Designing a nanobody against a carrier domain-containing protein

The target is a carrier domain-containing protein from Gammaproteobacteria: MNEGQVIELVKEVLVSDLDEITLETELNEDNWDSLAVVTFIALVNEKYDVVFPADKAIMAETVKDLLI

The starting nanobody, numbered sequentially rather than by an antibody scheme: QVQLVESGGGVVQPGRSLRLSCAASGSSFSLANMGWYRQAPGKQRELVASIIVVLGKINYADSVKGRFTISRDNSKNTMYLQMNSLKPEDTAVYYCYALYFWYDSSGNLQAEQYWGQGTQVTVSS

A model of the two together, with the target as the first chain:
Amino acid sequence: MNEGQVIELVKEVLVSDLDEITLETELNEDNWDSLAVVTFIALVNEKYDVVFPADKAIMAETVKDLLI
Amino acid sequence: QVQLVESGGGVVQPGRSLRLSCAASGSSFSLANMGWYRQAPGKQRELVASIIVVLGKINYADSVKGRFTISRDNSKNTMYLQMNSLKPEDTAVYYCYALYFWYDSSGNLQAEQYWGQGTQVTVSS
């Protein structure tokens, strides 16, 4: 996945202003809970036929951390 | 361990219908998403239809919208793909898939995708 693809998927997971999601956007307990993580993993699997590592998704602190 | 068993493929004339089934067994895990991919000879595997269970959403590839319908049987772990108005370009091996998640004994989130063996669909005049 490239930067734009990751940002697009995160926008779909988060209920936020889409114009303000960047690689530096924080992922924290208020916006990146267990449901958000599983949703992201499901979307990556649907769009790219890949199982994103769950530990890396849970541990991410910014959108940039999802670039793997 | 999860097993996915596909059925319903075959050879049909253009304009006819087929119904594919995918039965899942052996899982107490939670379902994240499920659906169908297809692969024609010499082509990359492509998404046909999916149910993103965690979002309650159904998606279709543009090439099958209005002709194919994905559904689940409420009573069992069985998924269906109703394929109407079949065209020669629908000829492919069709694979069901399911993504499951669970928390392991250490409390860590895990996810794993499972695939069926594939069923051949041939649309030929």

Every structure and binding outcome described here is computed, not measured.

1. The starting design is the first template. The edit I52L changes a CDR2 residue that rests against target E46. Predicted affinity is essentially unchanged, and the template stays. The leucine lies against target A42 and L43 instead, while binder L47 loses touch with target E46. The two isomers have similar bulk and seem to trade contacts of similar worth.

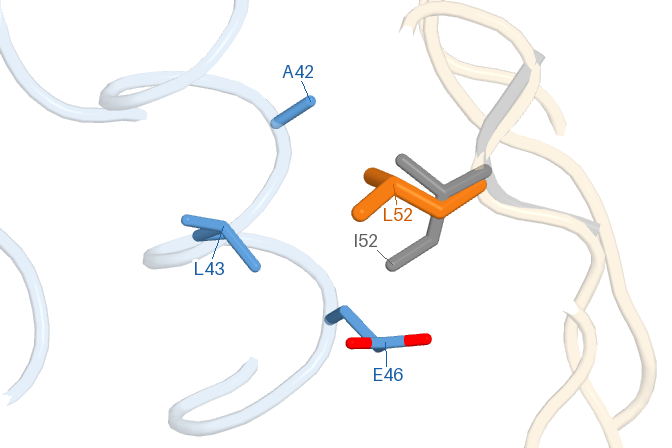
Binder edit I52L beside target A42, L43 and E46, with the old side chain gray, the new one orange and target residues blue. Throughout, dashed lines are the polar contacts of just the one model drawn; the text follows the consensus of the predictions, so the two can differ.

2. This mutant combines N33T in CDR1 with S50E in CDR2. Binder N33 hydrogen-bonds to target N45 and the backbone of A42, and binder S50 to target E46. The mutant ranks far worse and is discarded. It cannot be placed reliably on the target. A glutamate facing target E46 would plausibly be repelled, though the threonine may also contribute.

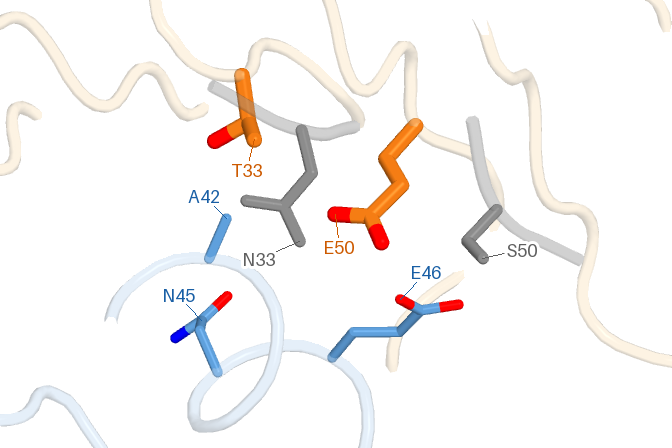
Binder edits N33T and S50E with target A42, N45 and E46.

3. N33Y replaces the same hydrogen-bonding asparagine, and K57S shortens a CDR2 lysine that only grazes target E12. The pair is predicted to bind worse, so neither edit is kept. The binding mode is uncertain. The ring may fit poorly against the target helix, or the lost positive charge may matter.

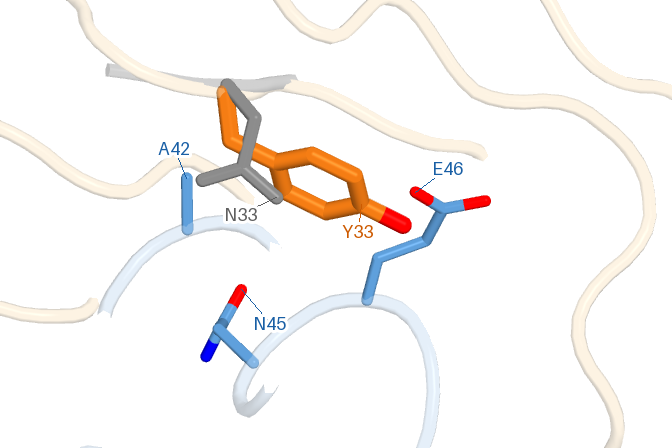
Binder edit N33Y, overlaid on the template's pose, with target A42, N45 and E46.

4. I52F enlarges the residue lying against target E46, and E112W changes a CDR3 residue with no lasting target contact. The modelled interaction gets much weaker, and the template stands. No dependable pose emerges. Position 52 accepts leucine but may lack room for a ring; alternatively, the tryptophan may disturb CDR3.

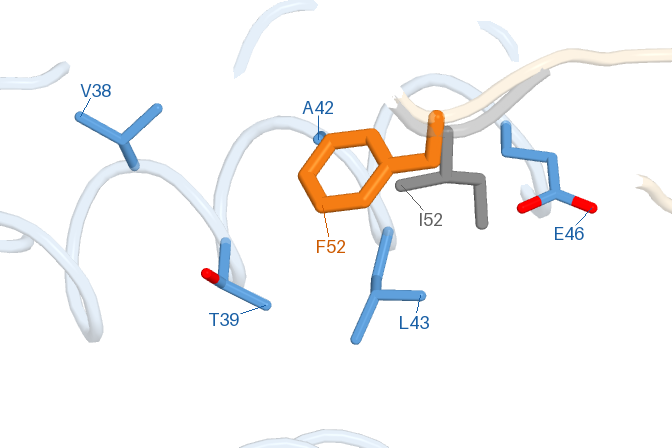
Binder edit I52F, overlaid on the template's pose, with target V38, T39, A42, L43 and E46.

5. N33M removes the amide that bonds to target A42 and N45, while L55V shortens a CDR2 leucine touching target T39 and L43. This mutant is far inferior by the score and is dropped. Its placement is unresolved. Methionine cannot replace the amide's hydrogen bonds and valine has less reach, so either could be responsible.

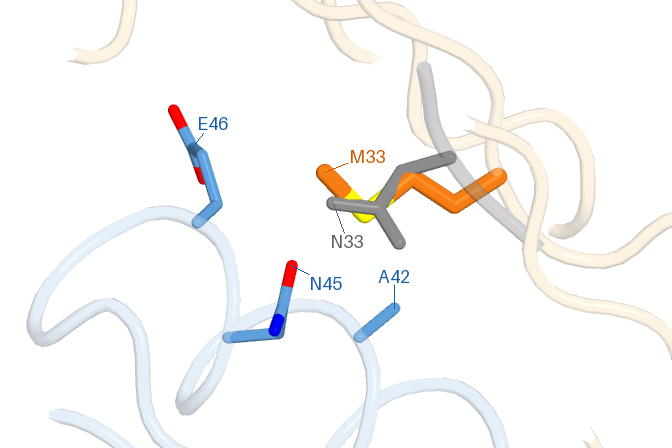
Binder edit N33M with target A42, N45 and E46.

6. L99I and Y103Q both lie in CDR3. Binder L99 sits against target I41, N45 and V51, and binder Y103 hydrogen-bonds to target S34. Predicted affinity is much lower, and both edits are set aside. With no trustworthy pose, the cause is open, although isoleucine branches nearer the backbone and may not fit leucine's space.

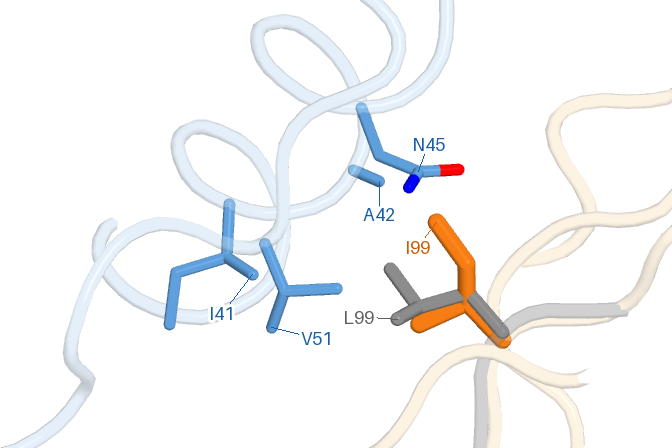
Binder edit L99I, overlaid on the template's pose, with target I41, A42, N45 and V51.

7. The single edit N33K replaces the asparagine that rests on target A42 and bonds to its backbone and to target N45. The mutant is predicted to bind far better and becomes the template. The lysine keeps a hydrogen bond to target N45, lies along E46 and forms a salt bridge with it. Binder Y97 also gains contact and a hydrogen bond with target N45. Meanwhile the framework lets go: binder Y37 and R45 lose target D49, including a salt bridge, and binder L47 loses target E46. The likely advantage is a long, positive side chain that serves both a neutral and an acidic partner, which threonine, tyrosine and methionine cannot do.

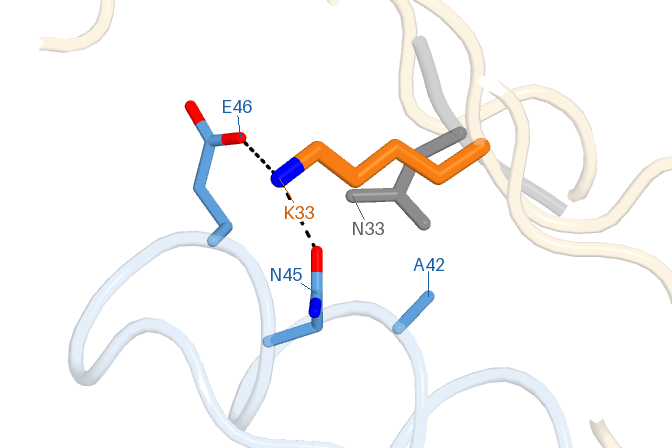
Binder edit N33K with target A42, N45 and E46.

8. L55F alters the leucine on target T39 and L43, and L109I alters a CDR3 leucine now touching target V37, V38 and A54. The mutant ranks far worse, leaving the N33K template in place. Binder F55 retains only target T39, while binder I109 exchanges target A54 for S34 and I58. Binder V54 gains target V38, and binder Y103 settles against target S34. Losing target L43 and A54 may matter, but these mixed changes do not clearly explain so large a drop.

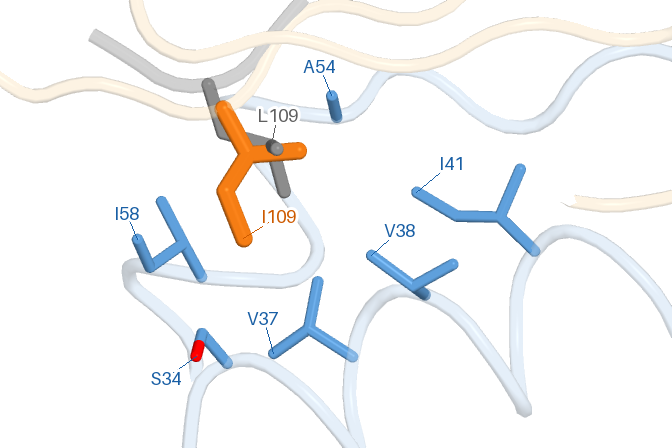
Binder edit L109I with target S34, V37, V38, I41, A54 and I58.

9. L99Q and F101M change two CDR3 residues, the first touching target N45 and V51, the second target V38. The modelled interaction becomes much weaker, and the edits are not kept. The complex has no well-defined arrangement. A polar amide may be a poor partner for target V51, but its effect cannot be separated from the methionine's.

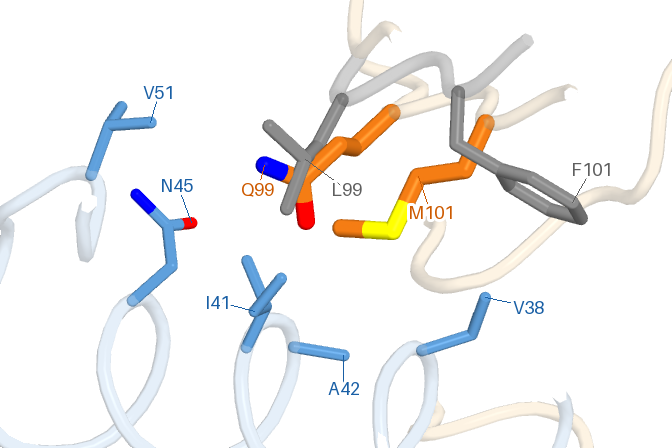
Binder edits L99Q and F101M with target V38, I41, A42, N45 and V51.

10. L99F puts a ring in place of the leucine on target N45 and V51, and Q110N shortens a CDR3 residue that just brushes target A54. Predicted affinity is far lower, so the template holds. Again the pose is unreliable. Isoleucine, glutamine and phenylalanine at binder position 99 all accompany large losses, suggesting a need for leucine's shape, though each comes with a second edit.

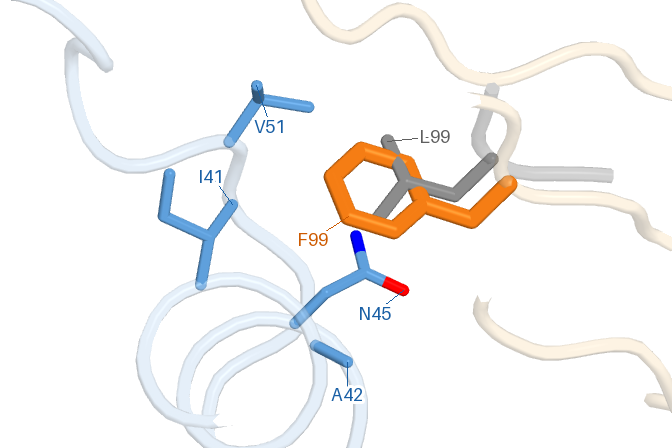
Binder edit L99F with target I41, A42, N45 and V51.

11. S50V replaces the serine bonded to target E46, and L55V trims the leucine on target T39 and L43. By the score the mutant is far inferior, and it goes no further. Binder V50 hardly reaches target E46, binder V55 keeps only target T39, and binder K33 loses its salt bridge. Stripping two polar partners from target E46 probably costs much, and the lost contact with target L43 may add to it.

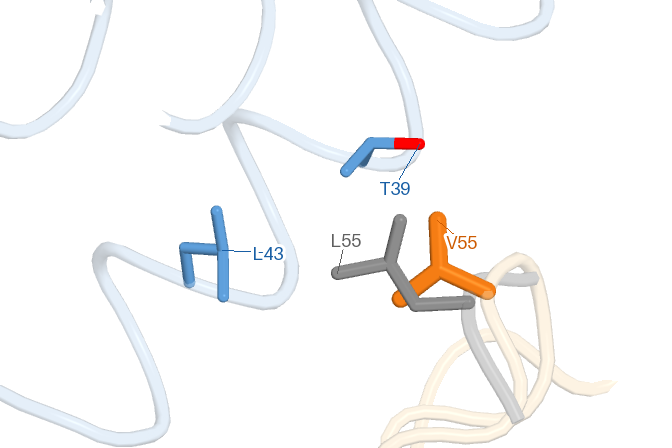
Binder edit L55V with target T39 and L43.

12. S50A, made alone, removes just the hydroxyl that bonds to target E46. The mutant is predicted to bind worse, and serine stays. Alanine makes only marginal contact with target E46, and binder V54 loses target L35. This isolated edit suggests that the hydrogen bond is valuable, consistent with the losses when glutamate or valine occupies the position.

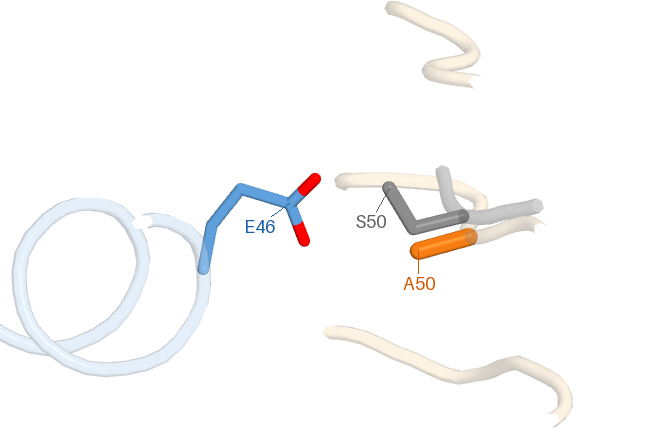
Binder edit S50A with target E46.

13. F101V shrinks the residue on target V38, while L109F enlarges the one on target V37, V38 and A54. The modelled interaction gets stronger, and both edits enter the template. Binder V101 touches target V38 and I41. Binder F109 covers target V37, A54 and I58, and its backbone hydrogen-bonds to that of target D55. Elsewhere binder I52 gains target L43, binder V54 loses target T39, and binder Y103 loses its bond to target S34. Redistributing bulk probably fits CDR3 more closely to this nonpolar surface, though neither edit can be credited alone.

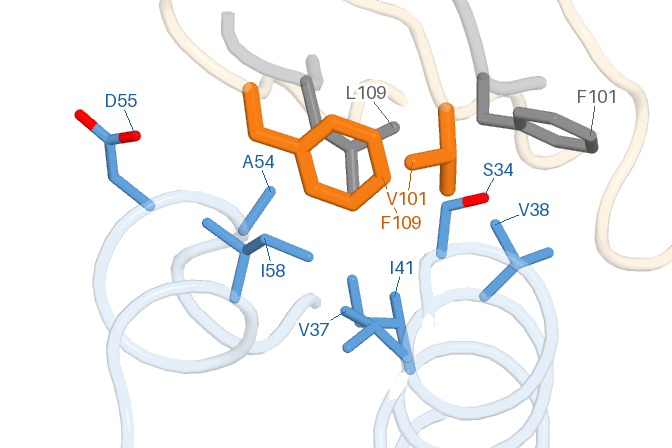
Binder edits L109F and F101V with target S34, V37, V38, I41, A54, D55 and I58.

14. Y103K replaces a tyrosine that now only skims target I58, and F109I replaces the ring on target V37, A54 and I58. The mutant ranks worse and is not adopted. Binder K103 finds no stable partner. Binder I109 keeps target A54 and I58 but loses V37 and the backbone bond to D55. The smaller side chain may be unable to span the patch and hold the loop against it.

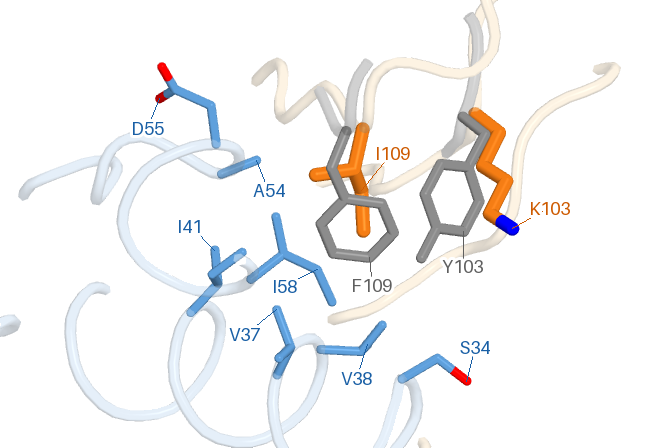
Binder edits F109I and Y103K with target S34, V37, V38, I41, A54, D55 and I58.

15. The same F109I edit is paired with A32Q, which lengthens a CDR1 alanine lightly touching target V38 and A42. Predicted affinity is much lower, and the template is retained. Binder I109 again loses target V37 and D55. Binder Q32 presses against target V38, binder Y37 bonds to target D49, and binder Y103 meets target I58, yet these gains do not compensate. The repeated loss supports phenylalanine at 109, and the larger drop here hints that glutamine suits position 32 poorly.

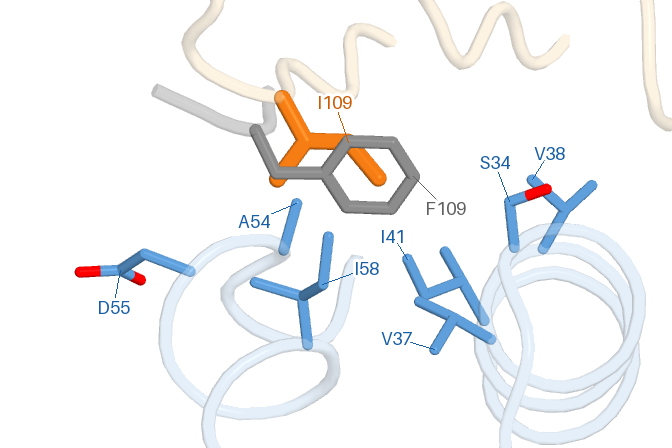
Binder edit F109I with target S34, V37, V38, I41, A54, D55 and I58.

16. Y97M and Q113E lie at opposite ends of CDR3. Binder Y97 touches and hydrogen-bonds to target N45, and binder Q113 now rests on target V51. The mutant is superior by the score and becomes the template. Binder M97 scarcely contacts target N45, but binder E113 hydrogen-bonds to it while staying on target V51, and binder Y103 gains firmer contact with target I58. A carboxylate may be the better acceptor for the target's amide. However, it sits near the like charge of target D49, and the contacts do not settle which edit helps.

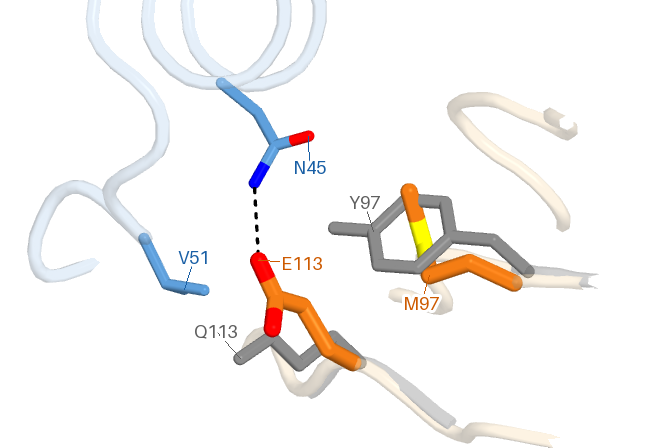
Binder edits Q113E and Y97M with target N45 and V51.

The best design carries N33K, Y97M, F101V, L109F and Q113E. It is predicted to bind far better than the start, with a confidently modelled interface: QVQLVESGGGVVQPGRSLRLSCAASGSSFSLAKMGWYRQAPGKQRELVASIIVVLGKINYADSVKGRFTISRDNSKNTMYLQMNSLKPEDTAVYYCMALYVWYDSSGNFQAEEYWGQGTQVTVSS

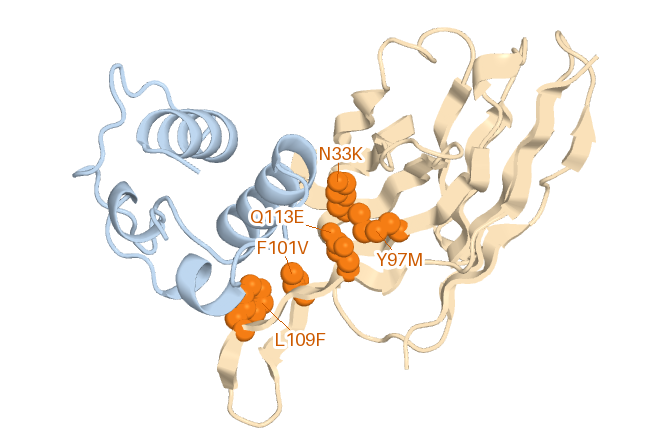
The final complex, with the target pale blue, the binder pale orange and side chains that differ from the start as orange spheres.

The predictions favor a binder that surrounds target N45 and E46 with polar partners. The best evidence is for lysine at binder position 33, which engages both, and serine at 50, which bonds to target E46. Binder N59 adds another bond to target E46, binder E113 bonds to target N45, and binder K57 forms a salt bridge with target E12.

Around this center, the predictions favor nonpolar side chains of the right size, although most of the evidence comes from paired edits. In CDR2, binder I52 covers target A42 and L43, with leucine an even substitute, while binder V54 meets target L35 and V38, and binder L55 meets target T39. In CDR3, the preferred set is leucine at 99 against target I41, N45 and V51, valine at 101 against target V38, and phenylalanine at 109 across target V37, A54 and I58.

The modelled results argue against removing the hydroxyl at binder position 50 or placing an acid there. With less certainty, they also disfavor replacing the leucines at 55 and 99, putting a ring at 52, enlarging 32, or using isoleucine at 109. The original framework contacts with target D49 appear dispensable.